Side-chain edits at the interface of a nanobody and a Salmonella phage tail protein

The starting design is a nanobody (VHH) of 119 residues, modelled against a phage tail protein from Salmonella enterica, or possibly one domain of it. All structures and binding effects described here are computed, and none has been measured. Residues are numbered sequentially along each chain, without an antibody numbering scheme.

Target: FEPRRPAWLTYPLAKYNVTVRMRTGVHQTLVAFLSRLGGVNSFLWTPPYTWTHIRVICRIWSIKVGSLWVTVTTTFEQVV

Starting design: QVQLVESGGGLVQPGGSLRLSCAASGFTSSLIIMYWVRQAPGKGPEWLSHMLSNSDYKKYTDSVKGRFTISRDNAKNTLYLQMNSLKPDDTAVYYCVADPLFQGNREYWGQGTQVTVSS

Co-folded model of the target and the binder:
Amino acid sequence: FEPRRPAWLTYPLAKYNVTVRMRTGVHQTLVAFLSRLGGVNSFLWTPPYTWTHIRVICRIWSIKVGSLWVTVTTTFEQVV
Amino acid sequence: QVQLVESGGGLVQPGGSLRLSCAASGFTSSLIIMYWVRQAPGKGPEWLSHMLSNSDYKKYTDSVKGRFTISRDNAKNTLYLQMNSLKPDDTAVYYCVADPLFQGNREYWGQGTQVTVSS
Repeated sequence: FEPRRPAWLTYPLAKYNVTVRMRTGVHQTLVAFLSRLGGVNSFLWTPPYTWTHIRVICRIWSIKVGSLWVTVTTTFEQVV
Repeated sequence: QVQLVESGGGLVQPGGSLRLSCAASGFTSSLIIMYWVRQAPGKGPEWLSHMLSNSDYKKYTDSVKGRFTISRDNAKNTLYLQMNSLKPDDTAVYYCVADPLFQGNREYWGQGTQVTVSS
């Protein structure tokens, strides 16, 4: 698959293992957003190297905290 | 292509106010952190404030908390920084930065707008 895979290329709803690096402290803004959705309310996300947003939920995540950088790792599960 | 264009900088006296704007275009992502960053001559970048495109959550560094307000207008795809009680130490080039999260850790930078606070 070329460097992207839009949602129209998946037959059952897809799951995406994703990671982002964020400056320490900024990750709290992302975590607050995900926590408010409670793992059940969906949001729009555009997978890398694609042009199409898909609707996903995010149930749990893990955080690795460094002095300057934080890595957030999670799975986005596509929903209808 | 992604573009971020800052405006609203200029020369202002201490105690004055300015409102910076950042017009965003070309983004296909709906989950984006937007930042205001400034760089004074001979100093490293200072990450002042940020907010998430899908949320009203806002954060500020201590040096500007209470004086600066970040906001956005999603209909105009525009991020704002209202700067009040400006001090000479606020003199810097101010940049708008965007990170479309979970898209390969890419940051997009605007060209910057100069803010000068001087008597």

The nanobody sits across a target helix and the neighbouring strands. Its CDR1 residues L31, I33 and Y35 and CDR2 residues H50, L52, N54, Y57 and K59 line the helix from target V26 to F33, while its T28 and S30 reach the stretch from target L44 to W51. In CDR3, L101 and F102 meet hydrophobic side chains, and Q103 and N105 hydrogen-bond to the target backbone. Binder E107 and framework W47 both contact target R23. Each step edits the running best and is compared with it; all edits are to the binder.

Step 1. F102E replaces a CDR3 phenylalanine that lies against target V18, T19, V20, L30, W45, T74 and F76. Predicted binding is much weaker, and the starting design remains the running best. The glutamate only grazes target T46, and binder I33 and L101 lose their contact with target M22. A carboxylate is costly to bury, and it probably cannot stand in for a ring in this largely hydrophobic pocket.

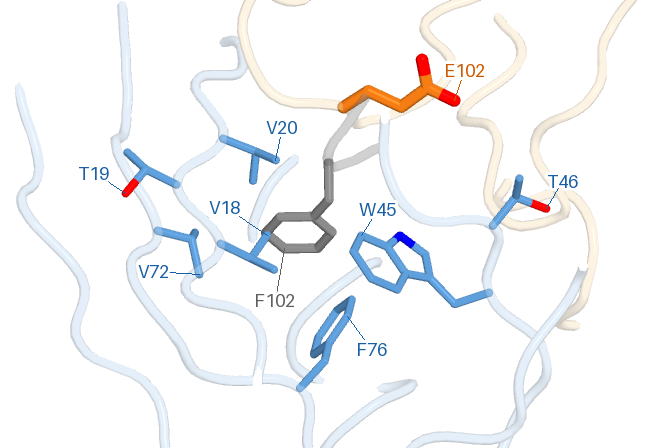
F102E near target V18, V20, W45, T46 and F76, with the old side chain in gray, the new one in orange and the target's residues in blue. These views use one predicted model apiece and draw its polar contacts as dashes; only those that persist from model to model count as bonds in the text.

Step 2. D99Q changes a CDR3 aspartate that has no steady contact with the target. Predicted binding is stronger, so the edit is carried forward. Q99 forms a hydrogen bond to the backbone of target R21. Glutamine is longer than aspartate and its amide can donate as well as accept, which likely lets it reach a partner on this strand.

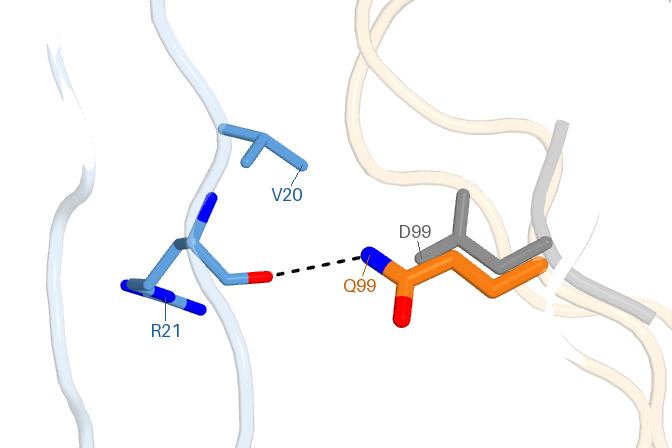
D99Q beside target V20 and R21.

Step 3. F102I puts a branched aliphatic residue in place of the ring, which occupies its pocket and now also makes a backbone hydrogen bond to target W45. The result is weaker predicted binding, and the edit is dropped. I102 packs against target W45 alone, and new hydrogen bonds from binder S30, L101 and Q103 do not make up the difference. Hydrophobicity by itself seems insufficient here; the reach and flat shape of the ring probably matter too.

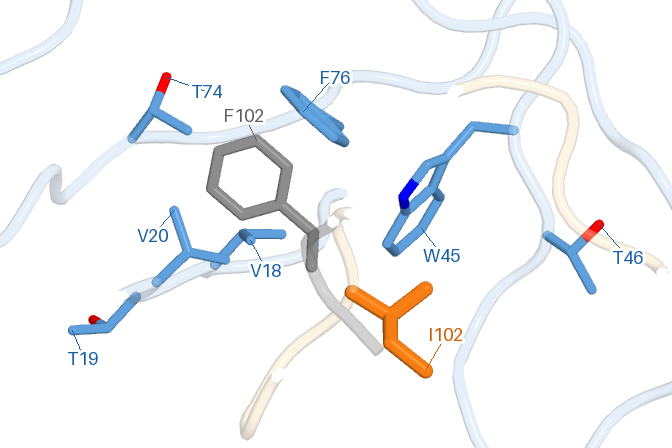
F102I with target V18, V20, W45, T74 and F76.

Step 4. L52F enlarges a CDR2 leucine that rests on F33 of the target helix. Predicted binding weakens, and the leucine stays. F52 rests on the same target residue, so the contacts do not explain the loss.

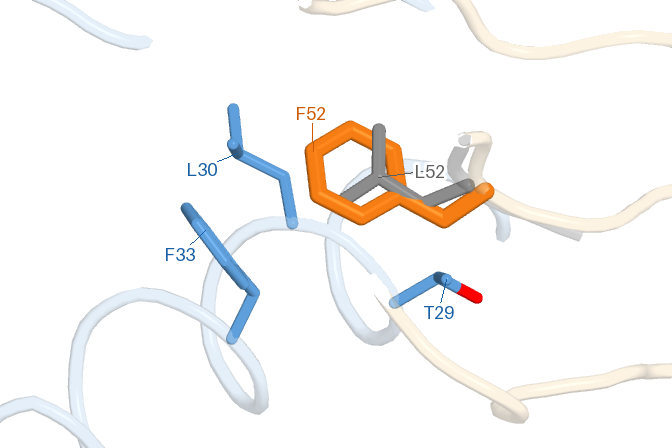
L52F next to target T29, L30 and F33.

Step 5. S29V, L31F, F102V and E107V come together. In CDR1, S29 brushes target T46 and H53, and L31 contacts target F33; in CDR3, F102 fills the pocket and E107 pairs with target R23. The combination gives weaker predicted binding and is set aside. V29 stays marginal, V102 makes only glancing contacts and V107 loses the salt bridge. F31, however, spreads over target L30, F33, F43, W45 and F76. This ring may partly replace the one removed from CDR3, though the separate effects cannot be resolved.

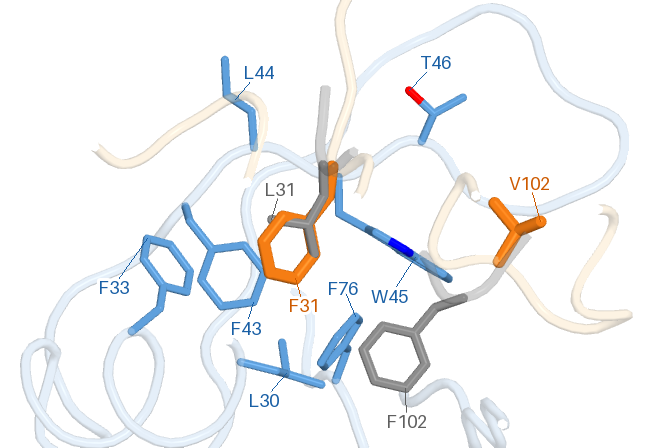
F102V and L31F among target L30, F33, F43, W45 and F76.

Step 6. L52P and Y57F alter CDR2, where L52 touches target F33 and Y57 lies on target T29 and A32. Predicted binding is far weaker, and neither edit is kept. F57 retains the tyrosine's contacts, but P52 meets target T29 instead of F33, and binder I33 trades target M22 and V26 for T29 and L30. Proline restricts the backbone and may disturb how the binder sits along the helix, although the missing tyrosine hydroxyl could also contribute.

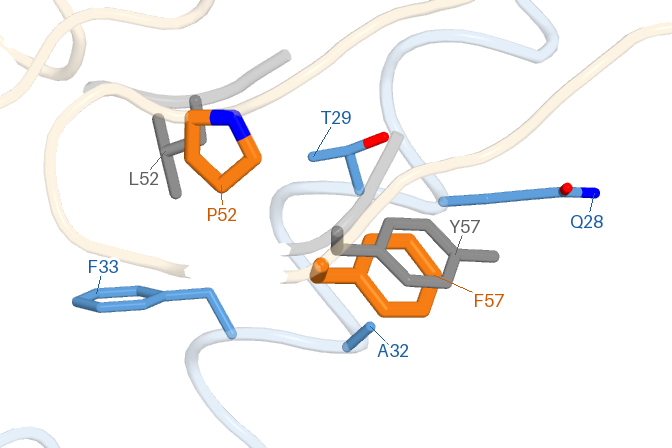
Y57F and L52P along target Q28, T29, A32 and F33.

Step 7. Y35R is paired with L52F, changing residues that contact target V26 and F33, respectively. The pair makes predicted binding much weaker and is discarded. F52 touches target T29 and F33, R35 hardly reaches target V26, and binder E107 loses its salt bridge to target R23. Since L52F alone cost less, the arginine probably adds to the loss, plausibly by placing a positive charge beside a valine and near the target's own arginine.

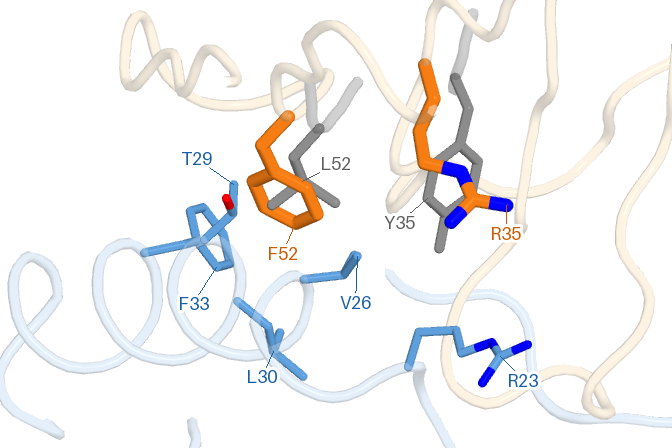
L52F and Y35R with target R23, V26, T29 and F33.

Step 8. S29E and L31P change CDR1, where S29 only skims target T46 and H53, and L31 leans on target F33. Predicted binding becomes stronger, and both edits join D99Q in the running best. E29 packs against target L44 and H53, and its backbone hydrogen-bonds to target T46, including a main-chain pairing. P31 contacts target F43, while binder T28 and S30 rearrange their contacts nearby. The loop seems to settle more closely along this strand, perhaps aided by proline's rigidity, but the step does not separate the two edits.

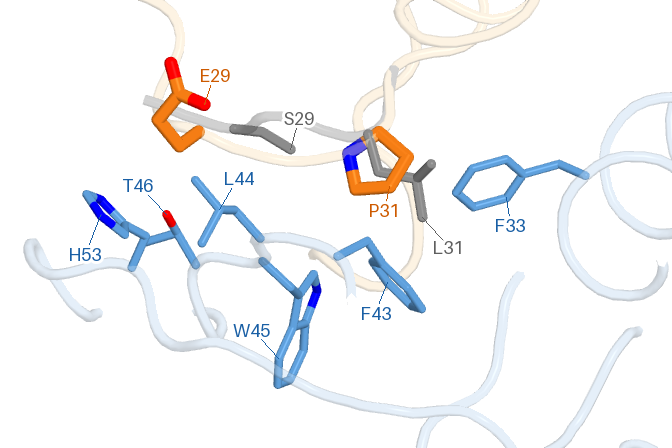
S29E and L31P with target F33, F43, L44, T46 and H53, the old binder laid onto the new pose.

Step 9. P31L restores the leucine in place of the proline on target F43, and N105T replaces a CDR3 asparagine that packs against target R21 and bonds to its backbone. Predicted binding is now far weaker, so the running best stands. L31 returns to target F33, binder E29 loses its backbone bonds to target T46, and T105 finds no steady partner. Leucine may disfavor the new CDR1 arrangement, and threonine may be too short to do the amide's job.

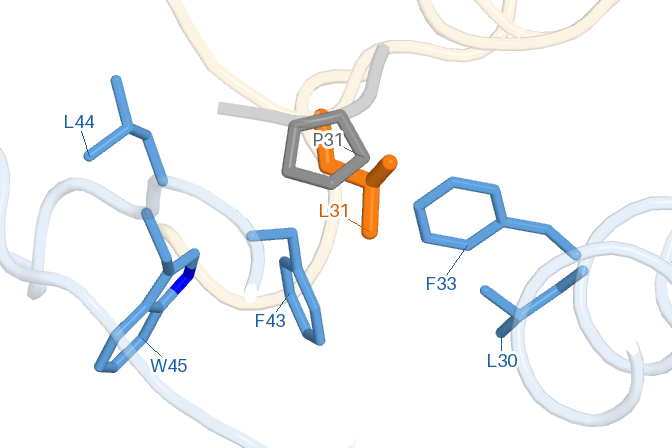
P31L near target L30, F33, F43, L44 and W45.

Step 10. E29S and Q103T shorten two residues: E29, which contacts target L44, T46 and H53, and Q103, which bonds to the backbone of target T46. The variant has weaker predicted binding and is not retained. S29 preserves the packing and backbone bonds and adds a bond to target W45, so this arrangement does not require glutamate. T103 loses the glutamine's hydrogen bond, and binder N105 stops packing on target R21. The contacts point toward the CDR3 edit as the cause without proving it.

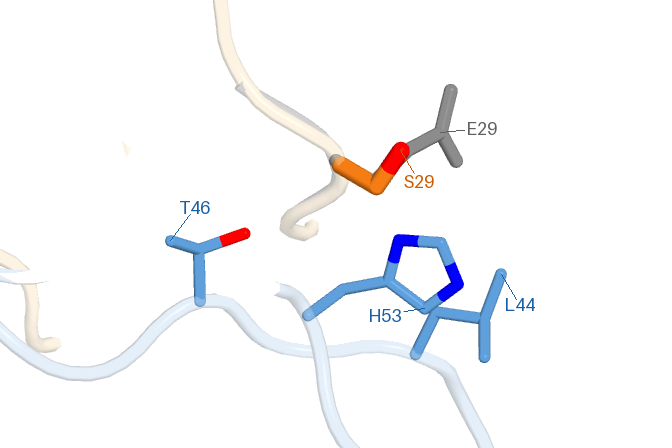
E29S beside target L44, T46 and H53.

Step 11. S30N, P31L, L52V and E107D are made at once. S30 contacts target W45 and bonds to the backbone of target T46, P31 and L52 rest on target F43 and F33, and E107 pairs with target R23. Predicted binding is much weaker, and all four are dropped. N30 packs on target L44 without the serine's bond, while L31 and V52 both touch target F33. As in step 9, leucine at 31 coincides with binder E29 losing its bonds to target T46. D107 keeps the charge but loses the salt bridge, probably for lack of reach.

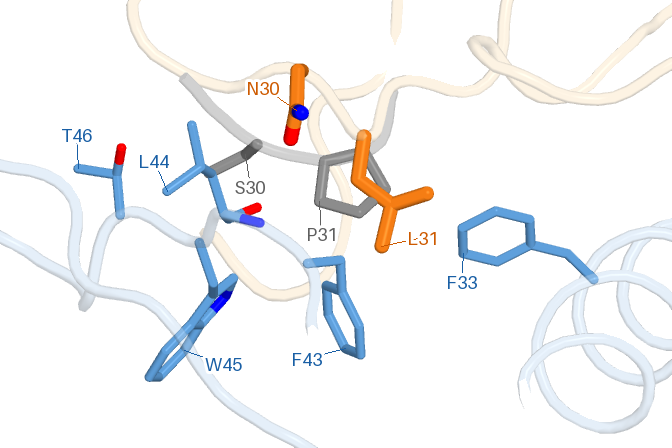
P31L and S30N with target F33, F43, L44, W45 and T46.

Step 12. E29W, I33Y, L52K and Y57D replace the residue lying along target L44, T46 and H53 and the helix contacts to target V26, F33, T29 and A32. Predicted binding is far weaker, leaving the running best unchanged. The variant has no reliable pose from which to read contacts. Added bulk in CDR1 and new charges against a mostly nonpolar helix face are both plausible causes.

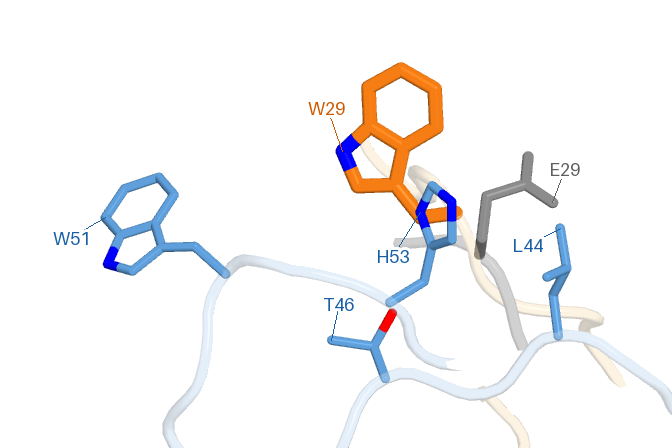
E29W near target L44, T46, W51 and H53, the variant laid onto the earlier design's pose.

Step 13. S30G, I33L, N54Y and Q103R span all three loops. Beforehand, S30 contacts target W45 and T46, I33 touches target V26, N54 touches target F33, and Q103 bonds to the backbone of target T46. Predicted binding is stronger, and all four edits enter the running best. G30 makes little contact, but L33 covers target M22 and V26, and Y54 packs on target F33 and F43 while bonding to the backbone of target L44. R103 lies against target T46 and P48 and bonds to the backbone of target T46, P47 and T50. Arginine's long donor side chain suits a loop's exposed carbonyls, and tyrosine suits aromatic neighbours. Either may help, but no single edit can be credited.

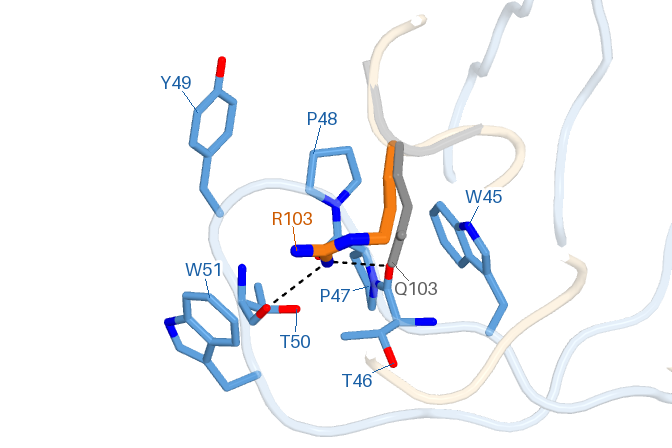
Q103R against the target stretch from W45 to W51, including T46, P47, P48 and T50.

Step 14. P31A, Y54R, F102L and R103E replace the proline on target F43, the tyrosine on target F33 and F43, the ring in the pocket, and the arginine bonded to the target loop. Predicted binding turns much weaker, and the set is discarded. The pose shifts: A31 and R54 only graze target L44, L102 moves to target P48, and E103 scarcely meets target T19. Losing both rings probably contributes, and glutamate cannot donate hydrogen bonds to carbonyls as arginine does.

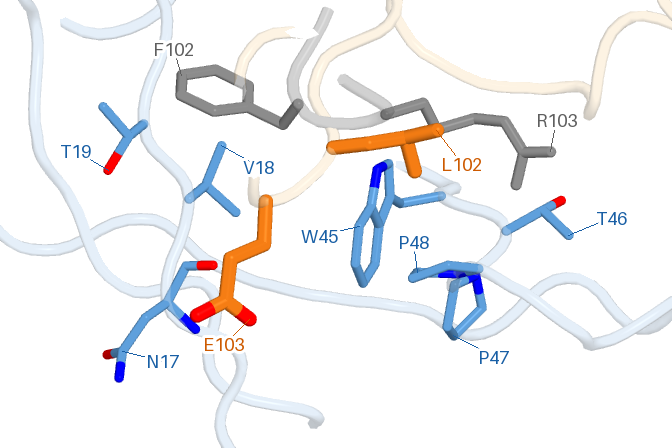
F102L and R103E near target V18, T19, W45, T46 and P48.

Step 15. L33N and E107D change the leucine on target M22 and V26 and the glutamate paired with target R23. The outcome is far weaker predicted binding, and neither is carried forward. No dependable pose emerges. A polar amide likely suits the nonpolar patch poorly, and aspartate may again fall short of the arginine, as in step 11.

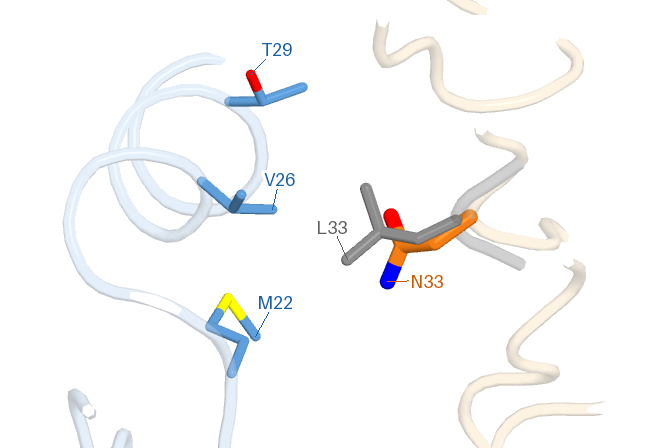
L33N with target M22, V26 and T29, the variant laid onto the earlier design's pose.

Step 16. F102L is made alone, replacing the ring that spans the pocket from target V18 and V20 to W45 and F76. Predicted binding is much weaker, and the phenylalanine stays. The complex cannot be placed with confidence. As with isoleucine, a smaller aliphatic group appears unable to fill the pocket, even with the rest of the running best intact.

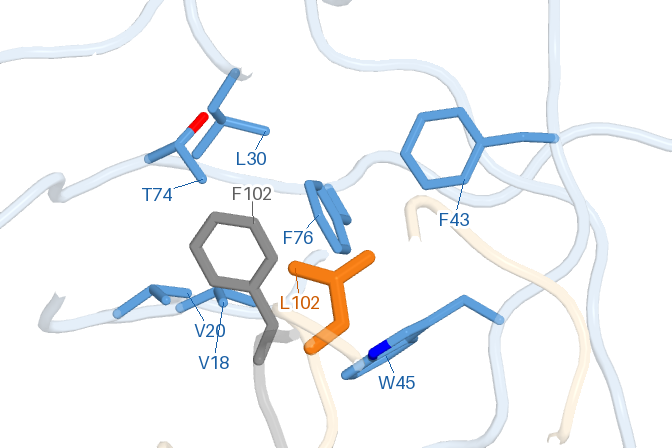
F102L among target V18, V20, L30, F43, W45, T74 and F76.

Step 17. H50K, Y54I, Y57R and F102M edit CDR2 and CDR3 together. H50 packs on target V26 and T29 and bonds to the latter, Y54 covers target F33 and F43, Y57 lies on target T29 and A32, and F102 occupies the pocket. Predicted binding is far weaker, and the edits are not kept. The pose is too uncertain to yield contacts. Removing these rings while adding positive charges along the helix probably costs packing, but the blame cannot be apportioned.

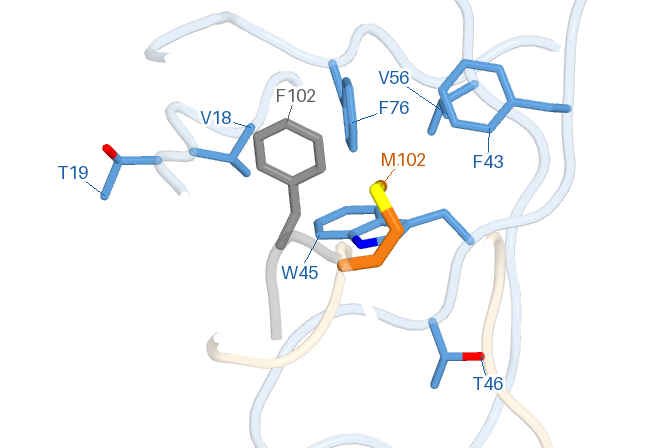
F102M near target V18, T19, F43, W45 and F76, the variant laid onto the earlier design's pose.

The best design overall is that of step 13, which carries S29E, S30G, L31P, I33L, N54Y, D99Q and Q103R. Its predicted binding is much stronger than that of the starting design, and its interface is modelled with confidence.

Final design: QVQLVESGGGLVQPGGSLRLSCAASGFTEGPILMYWVRQAPGKGPEWLSHMLSYSDYKKYTDSVKGRFTISRDNAKNTLYLQMNSLKPDDTAVYYCVAQPLFRGNREYWGQGTQVTVSS

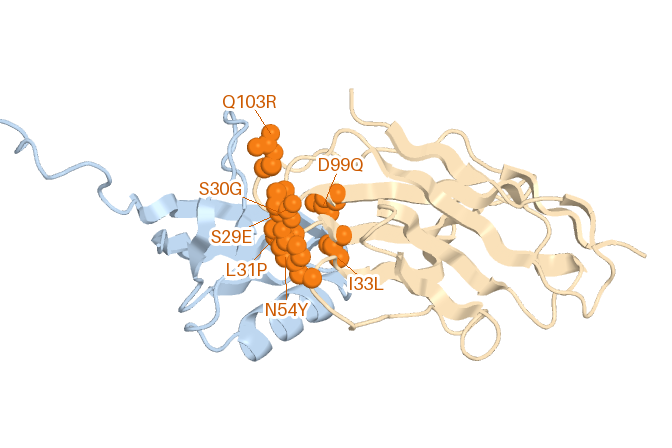
The whole final complex, with the target in pale blue, the binder in pale orange and the side chains that differ from the start as orange spheres.

The predictions favor, above all, a phenylalanine at binder position 102, filling the pocket around target V18, V20, L30, W45 and F76. Every variant that replaces it has weaker predicted binding, though no other aromatic residue is tested there. Around this anchor they favor side chains able to hydrogen-bond to exposed target backbone: Q99 and N105 at target R21, and R103 at the loop from target T46 to T50. They also favor a glutamate at 107 that can reach target R23. In CDR1, the preferred arrangement has P31 on target F43 and the backbone of residue 29 paired with target T46. Along the helix, the favored binder residues are nonpolar or ring-bearing: L33, Y35, H50, L52, Y54 and Y57.

The predictions disfavor charged or aliphatic replacements at binder position 102 and phenylalanine at 52, each shown by single edits. On the less certain evidence of combined edits, they also disfavor new charges against the helix, proline at 52, a polar residue at 33, a return to leucine at 31, and side chains at 103, 105 or 107 that fall short of their partners.